# Substitutions in a minibinder against a Xanthomonadales DUF3293 protein

The target was a DUF3293 domain-containing protein from Xanthomonadales, and the sequence used may represent one domain of it.

Target sequence: MDPAALHRLYAACHYDVRLPGGGRATLRIGEPLPAPLADWLADAPFAAFITAYNPRSRLQSAAHNRAAQRTLLREIRSVAGARVLPGAGHLPGQRWREPSLLVAGLALTAVDTLACRHSQNAIVLAHRNAATQLRGYGDMRNDV

Starting minibinder, 92 residues: MEGFSLDQLEEVLDQVFDDISQEDMKEFARLARESIRNDPAPELSPEEVEEIVELLDEEPSLVPVYLDFIPPSVIRNFLISYYKKNGLEIPQ

In silico complex, binder last:
């Protein structure tokens, strides 16, 4: 799938986050941060929606993906002040779903390092004061 | 459910976790912590066991990341109880 087609696919996804008190909120590319996530974000300028599942968008076994996600979670938690909520990316009306993590308290450079270490094509940035952004890497990198 | 592999149970669990209440997630996390501590996987050091147990106490919703360390019988029994509690038909 070419980079433009992948970008359109990721922009169509719903990025669901399980809230600490129960229920969920959904991030959408180009939309503002939902109010429950603004409360959770507190003073952080953004959160990153990131996963270790299916590097380079290539399907892996469930066991390999769980192990990679445990590694990613450990790396995130090694940073003092990092906060995490579980989530998943999915396409409405389809069975596909990809377990993910919403992370606050990391510098953007640290987020980029983790995404590249886990060979991810893109992440989603949930900004406090701007539209939710798709951030691509490699062929999906937007160097404007 | 009987005789299902972890991957088959995980598929069912993924559907359950999309809709699971915080109360039921906390109960599953409690069962998971108990089983991990009392019957630790051989690849886990005692320090790793306690790190996982502490994390799942803090963030119960992260249990699915650690399914490889939970005995399948614990997962299976939880699913049966969950289906009964929610008036769902137990899969054949």

The site was rich in arginine. A target helix presented R66, R70 and R77 alongside Q69 and the hydrophobic L73, while strands contributed R18 and P86 and a loop supplied R97. Arginine can pair with acidic groups, donate hydrogen bonds and lie against nonpolar side chains. The starting binder met this surface with acidic residues, including E10, D18, E58 and D68, and hydrophobic ones, including L55, L62, V65 and Y66.

All structures and changes in binding were computed by a model, and none was measured. Each candidate carried one binder substitution and was compared with the current lead, initially the starting design.

## 1. F to D at position 69

With F changed to D at position 69, the binder's predicted hold on the target was about the same. Binder F69 had rested against target R70, whereas D69 formed salt bridges with target R66 and R70. The pose shifted, with binder D14 gaining a bridge to target R18 and binder E10 losing its bridge to R66. Gains and losses may have cancelled, and F69 was retained.

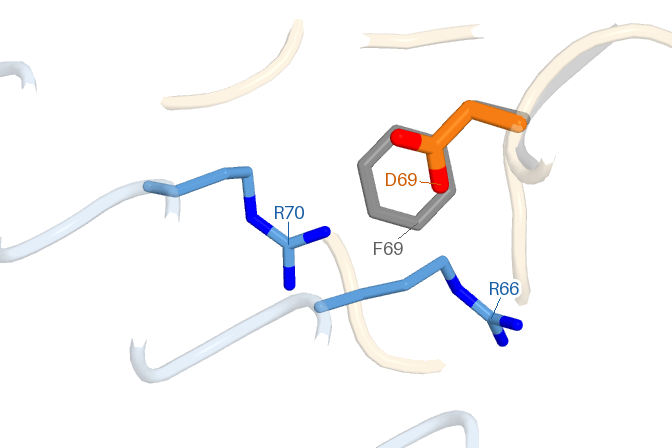
F to D at position 69 with target R66 and R70, the old binder overlaid on the new pose (old side chain gray, new orange, target residues blue). Here and below, any dashes link polar atoms that lie close in one sampled model; the text goes by what most predictions agree on, which may be fewer bonds.

## 2. D to E at position 18

For D to E at position 18, the computed binding verdict was favorable. In binder helix 1, D18 had touched and formed a salt bridge with target R97, while E18 instead made a backbone hydrogen bond with target R24. Binder M25 gained contact with target R18, and binder S61 left target P86. The extra methylene may have let this region settle better against the target strands. This candidate became the current lead.

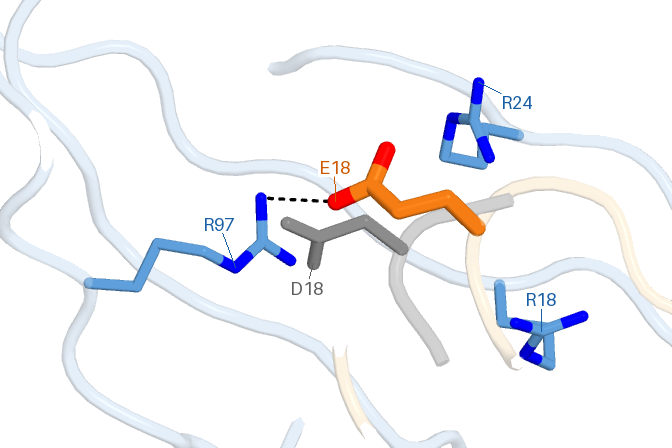
D to E at position 18, with target R18, R24 and R97.

## 3. F to Y at position 69

Checked in silico, F to Y at position 69 looked neutral. Either ring in this binder loop lay against target R70, and the added hydroxyl found no new partner. The current lead stood.

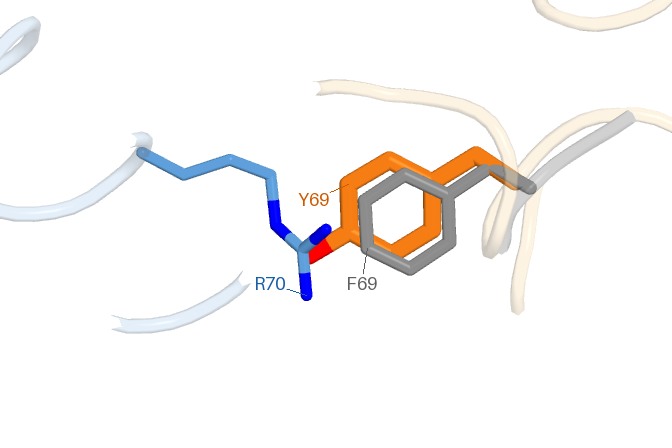
F to Y at position 69, with target R70.

## 4. V to Q at position 65

In the variant with V changed to Q at position 65, the modelled hold was weaker. This residue in binder helix 4 kept its contact with target Q69 and its backbone hydrogen bond with R70. Glutamine added a hydrogen bond to target Y53 but gave up packing against R70. The new bond may not have repaid that loss and the cost of removing water from an amide. The substitution was dropped.

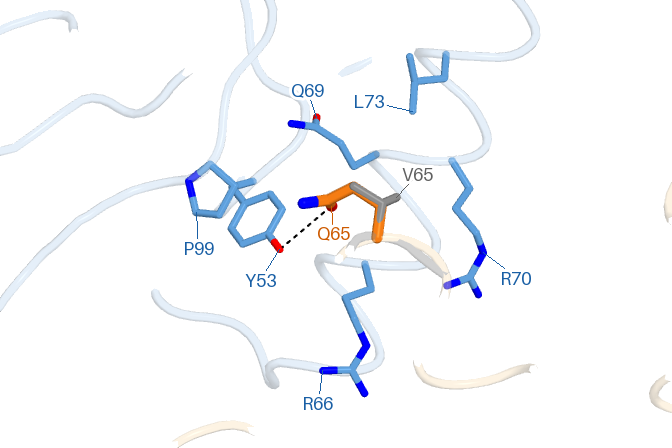
V to Q at position 65, with target residues including Y53, Q69 and R70.

## 5. Q to M at position 15

For Q to M at position 15, the predicted verdict was neutral. Neither residue in binder helix 1 made lasting contact with the target, so the more hydrophobic side chain apparently had little to engage. Q15 was kept.

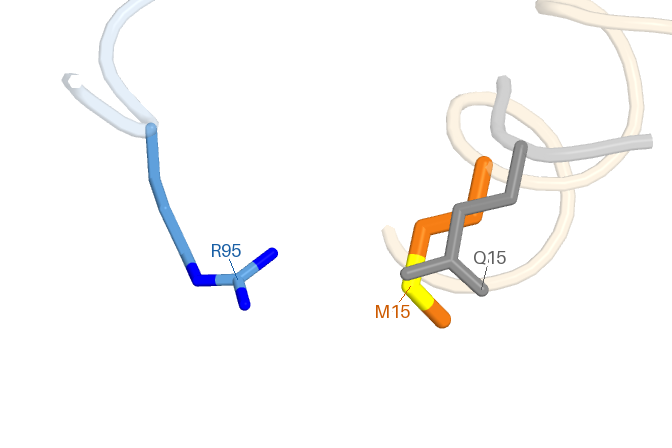
Q to M at position 15, with target R95.

## 6. V to T at position 65

Assessed computationally, V to T at position 65 looked like an upgrade. Like valine, threonine sat against target Q69 and R70 and made the backbone hydrogen bond with R70, while binder M25 lost contact with target R18. These contacts did not explain the gain, although a hydroxyl on a valine-shaped side chain may have suited the polar neighbors. T65 joined E18 in the current lead.

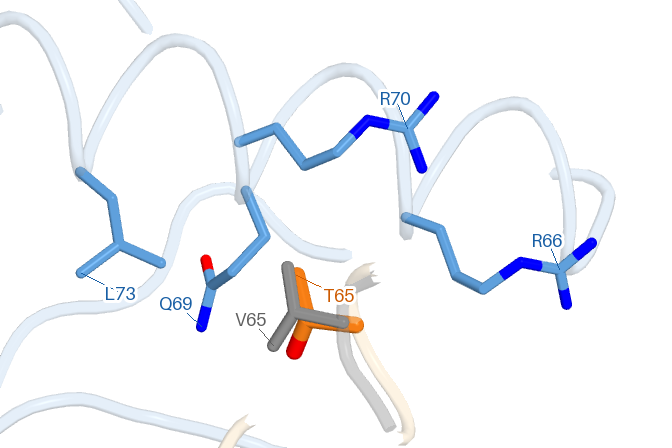
V to T at position 65, with target R66, Q69, R70 and L73.

## 7. P to G at position 64

With P changed to G at position 64, the binder's predicted grip weakened. Both residues only grazed target R66, so direct contacts offered no explanation. Proline restricts the backbone and glycine frees it, which may have loosened binder helix 4. P64 was retained.

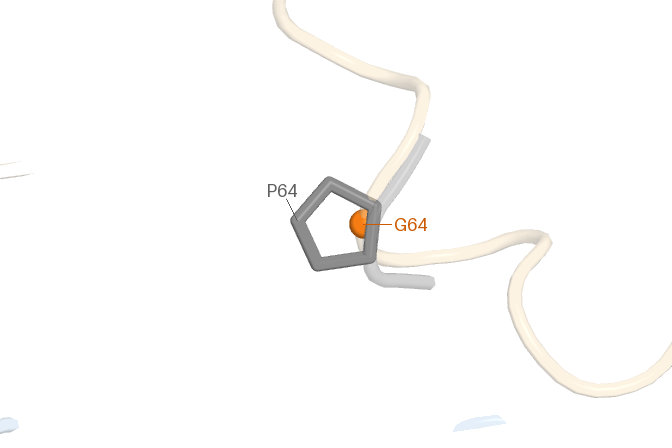
P to G at position 64, with no target residue near enough to show.

## 8. L to E at position 55

For L to E at position 55, the modelled verdict was strongly unfavorable. In binder helix 3, L55 had leaned on target R77. Glutamate formed a salt bridge with that arginine and touched target L73, but binder D7 and E48 lost their bridges to target R66 and R74, respectively. Placing a charge beside a hydrophobic leucine may have cost more than the new pairing returned. The current lead was unchanged.

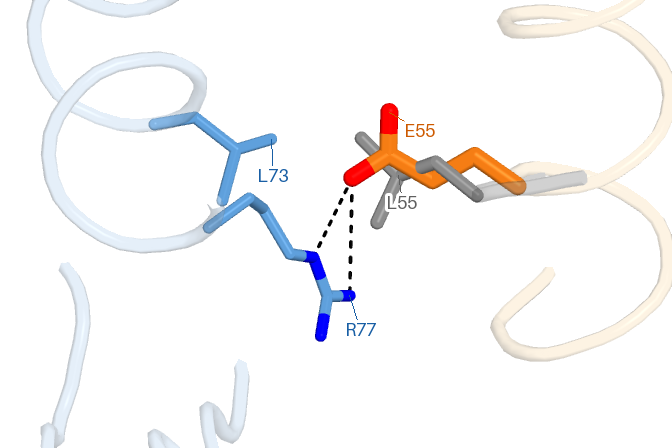
L to E at position 55, with target L73 and R77.

## 9. E to D at position 18

Checked in silico, E to D at position 18 looked like a downgrade. In the current lead, binder E18 now had both a backbone hydrogen bond with target R24 and a salt bridge with target R97. Aspartate preserved both, but binder D7 and D14 lost their bridges to target R66 and R97, respectively. The shorter side chain's cost therefore seemed to arise elsewhere in the interface. This reversal agreed with candidate 2, and E18 stayed.

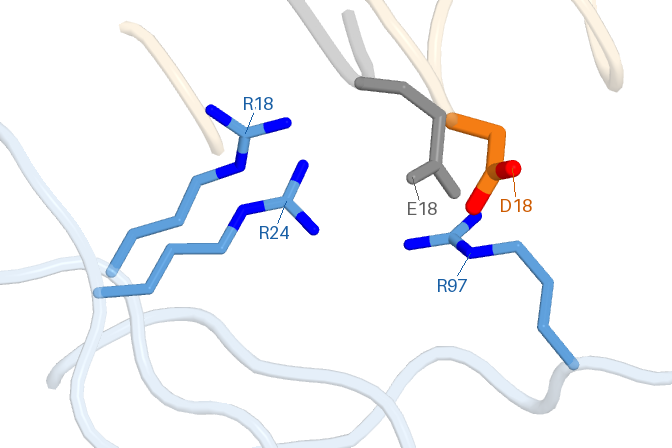
E to D at position 18, with target R18, R24 and R97.

## 10. E to Q at position 48

In the variant with E changed to Q at position 48, the predicted hold was far weaker. E48 in binder helix 3 had formed a salt bridge with target R74, which a neutral amide cannot do. The charge may have helped orient the binder, but the variant could not be placed reliably on the target, leaving its contacts unknown. It was discarded.

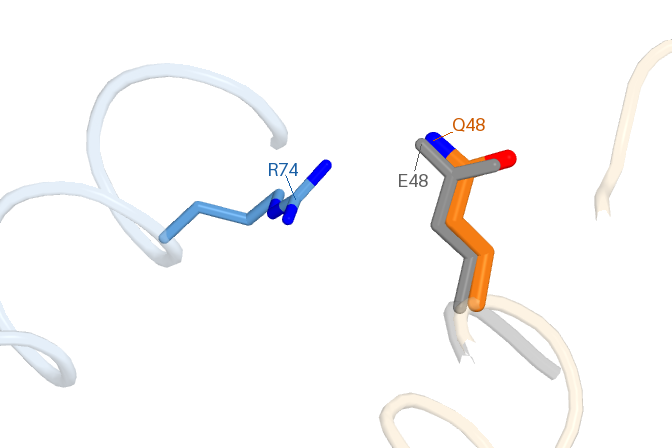
E to Q at position 48 with target R74, the variant overlaid on the earlier design's pose.

## 11. E to D at position 59

For E to D at position 59, the computed verdict was strongly unfavorable. Binder E59 had reached from a loop to rest against target P86, whereas the variant yielded no dependable binding geometry. Since charge was conserved, reach or loop conformation may have mattered, though neither explanation could be confirmed. E59 was kept.

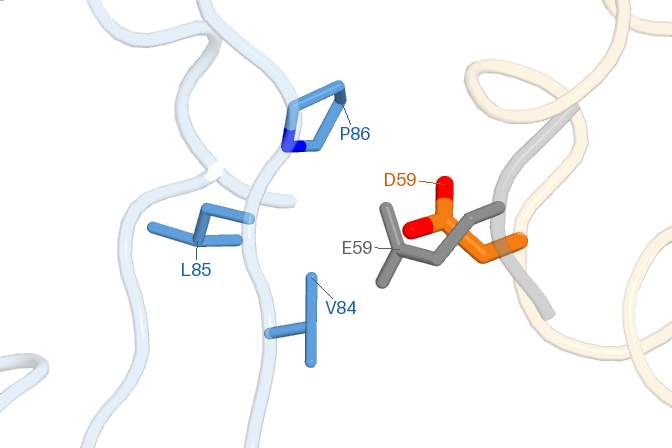
E to D at position 59 with target V84, L85 and P86, the variant overlaid on the earlier design's pose.

## 12. L to F at position 55

Assessed computationally, L to F at position 55 made little difference. The ring maintained contact with target R77 and also reached target L73. Together with the glutamate result, this suggested that nonpolar character mattered more here than size. The current lead retained L55.

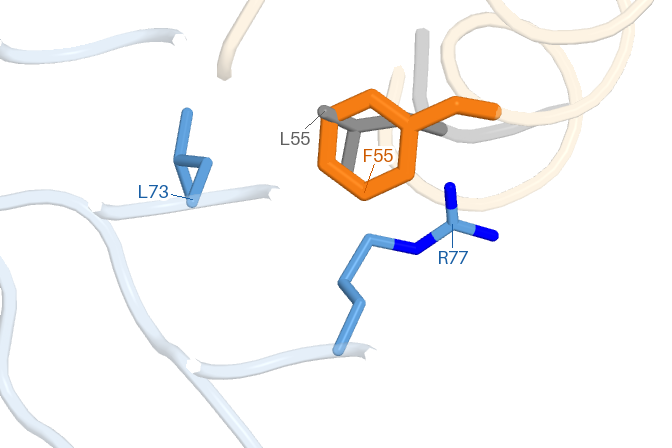
L to F at position 55, with target L73 and R77.

## 13. E to F at position 18

With E changed to F at position 18, the binder's modelled hold was stronger. Glutamate's polar links to target R24 and R97 gave way to a ring nestled against target D16, V17, R18, R24, G87 and A88. Binder F17 gained packing against target R18 and P86, and binder D19 paired with target R24. Covering the strand surface probably outweighed the losses, which included the bridges from binder D14 to target R97 and binder E48 to target R74. This candidate became the current lead.

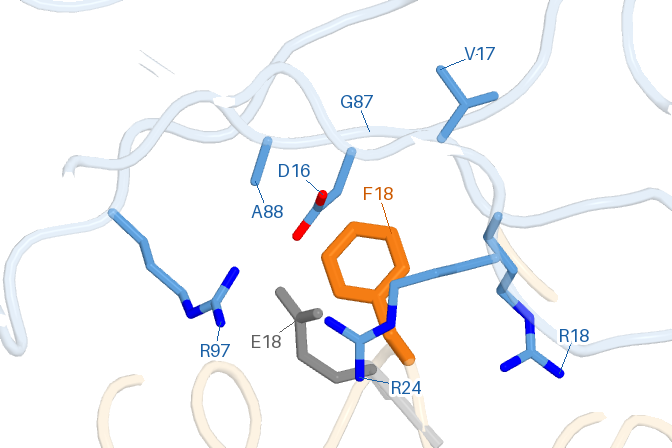
E to F at position 18 with target D16, V17, R18, R24, G87, A88 and R97, the old binder overlaid on the new pose.

## 14. D to S at position 19

For D to S at position 19, the predicted verdict was neutral. Serine in binder helix 1 gave up the salt bridge with target R24 and made no persistent contact in its place. That pairing apparently contributed little, as is common when water competes for both charges. D19 remained.

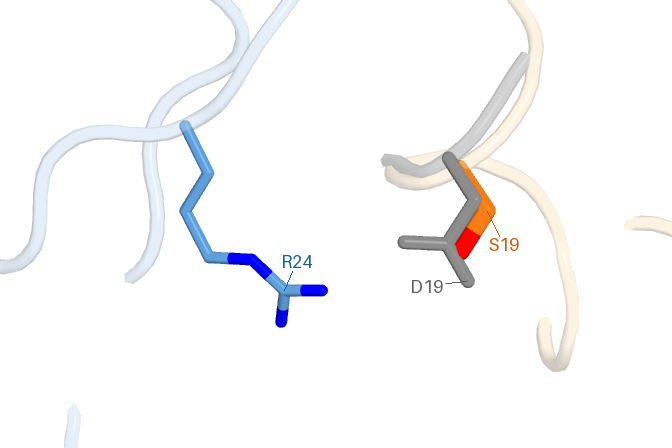
D to S at position 19, with target R24.

## 15. Q to D at position 22

Checked in silico, Q to D at position 22 looked like a large downgrade. In binder helix 2, Q22 had hydrogen-bonded to target R18 and touched G21. Aspartate formed a salt bridge with target R18, touched G22 and hydrogen-bonded to the G23 backbone. Binder F18 also gained contacts, but binder L6 and D7 disengaged from target R66, and binder E10 lost its hydrogen bond to target Y53. The local gains may have pulled the start of helix 1 out of position. Q22 was kept.

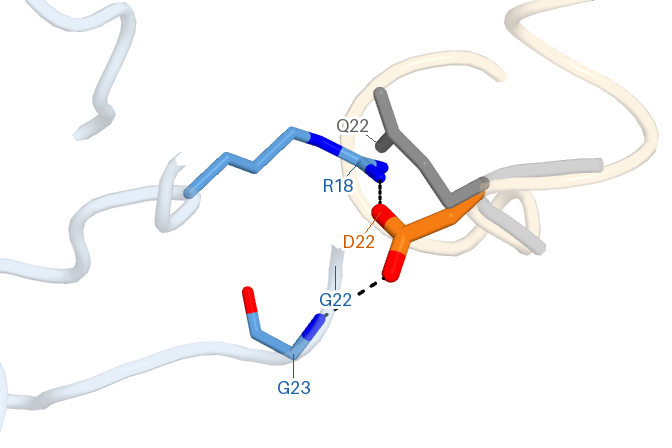
Q to D at position 22 with target R18, G22 and G23, the old binder overlaid on the new pose.

## 16. S to A at position 61

With S changed to A at position 61, the predicted hold was essentially unchanged. Alanine in binder helix 4 stayed against target P86 but lacked serine's hydrogen bond to target R18. Binder E10 also lost its hydrogen bond to target Y53 and its packing against R66. The hydroxyl appeared dispensable, and the current lead stood.

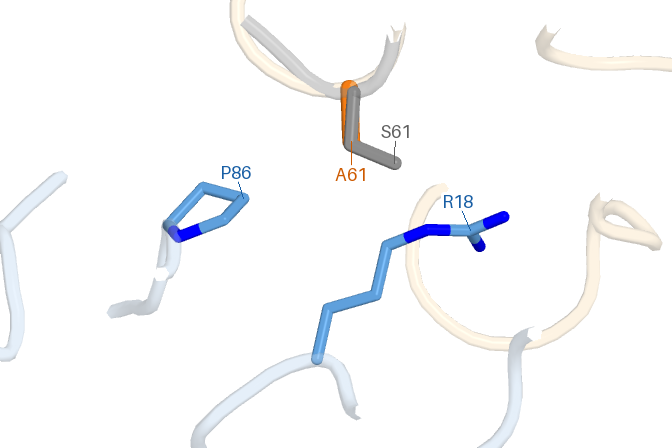
S to A at position 61, with target R18 and P86.

## 17. T to F at position 65

For T to F at position 65, the modelled verdict was neutral. Phenylalanine preserved the contact with target Q69 and the backbone hydrogen bond with R70, and it reached target L73 and L101. However, neither it nor binder D68 packed against target R70 any longer. New hydrophobic contact may have balanced that loss. T65 was retained.

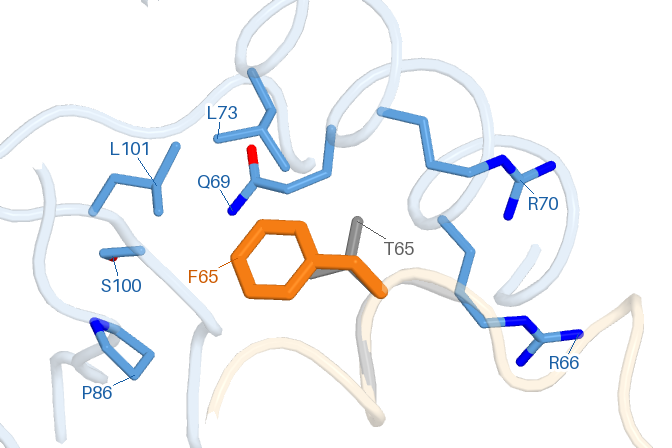
T to F at position 65, with target residues including Q69, R70, L73 and L101.

## 18. L to K at position 62

Assessed computationally, L to K at position 62 looked like a downgrade. L62 in binder helix 4 had contacted target L73 and P86, whereas lysine found no stable partner. The pose shifted, and binder L6, D7 and E10 lost contacts with target R66 while other contacts formed. A positive charge was probably ill suited to a nonpolar patch among arginines. The substitution was dropped.

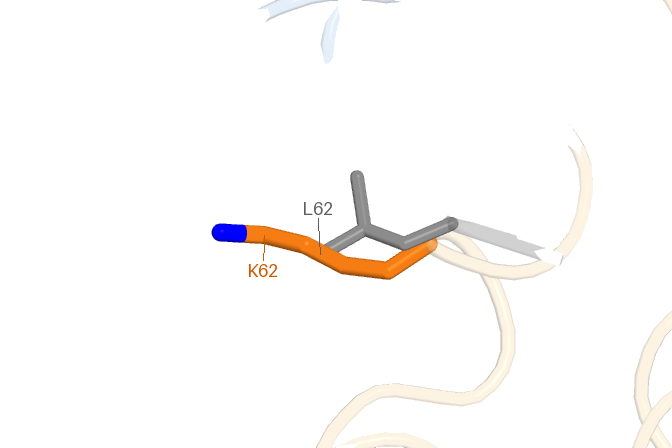
L to K at position 62, the old binder overlaid on the new pose, with no target residue near enough to show.

## The resulting design and the target's preferences

The best design overall was candidate 13, which differed from the start by D to F at position 18 and V to T at position 65. It was predicted to bind far better than the starting design, with a confidently modelled interface.

Final sequence: MEGFSLDQLEEVLDQVFFDISQEDMKEFARLARESIRNDPAPELSPEEVEEIVELLDEEPSLVPTYLDFIPPSVIRNFLISYYKKNGLEIPQ

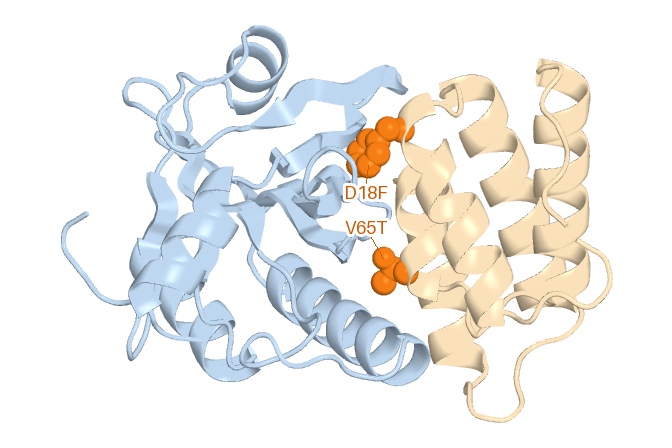
The whole final complex, with the target pale blue, the binder pale orange and side chains that differ from the start as orange spheres.

The predictions favored a binder with phenylalanine at position 18 over the target strands, leucine at 62 against target L73 and P86, and leucine or phenylalanine at 55 beside target R77. At binder position 65, threonine and phenylalanine fared alike, valine fell below threonine, and glutamine fell below valine.

Around these positions, binder D7, E10, E51, E58 and D68 paired with arginines of the target helix in the final model, although none was tested individually. The predictions also favored keeping binder Q22, E48, E59 and P64, even though the E48 salt bridge was absent from the final interface. Binder positions 15, 19, 61 and 69 tolerated the substitutions tried.

The changes to avoid, on the computed evidence, were glutamate at binder position 55, lysine at 62, glycine at 64, aspartate at 22 or 59, and glutamine at 48. Despite the target's many arginines, adding a salt bridge did not by itself improve predicted binding. The predictions favored nonpolar cover of the target strands and L73, with acidic partners preserved around it.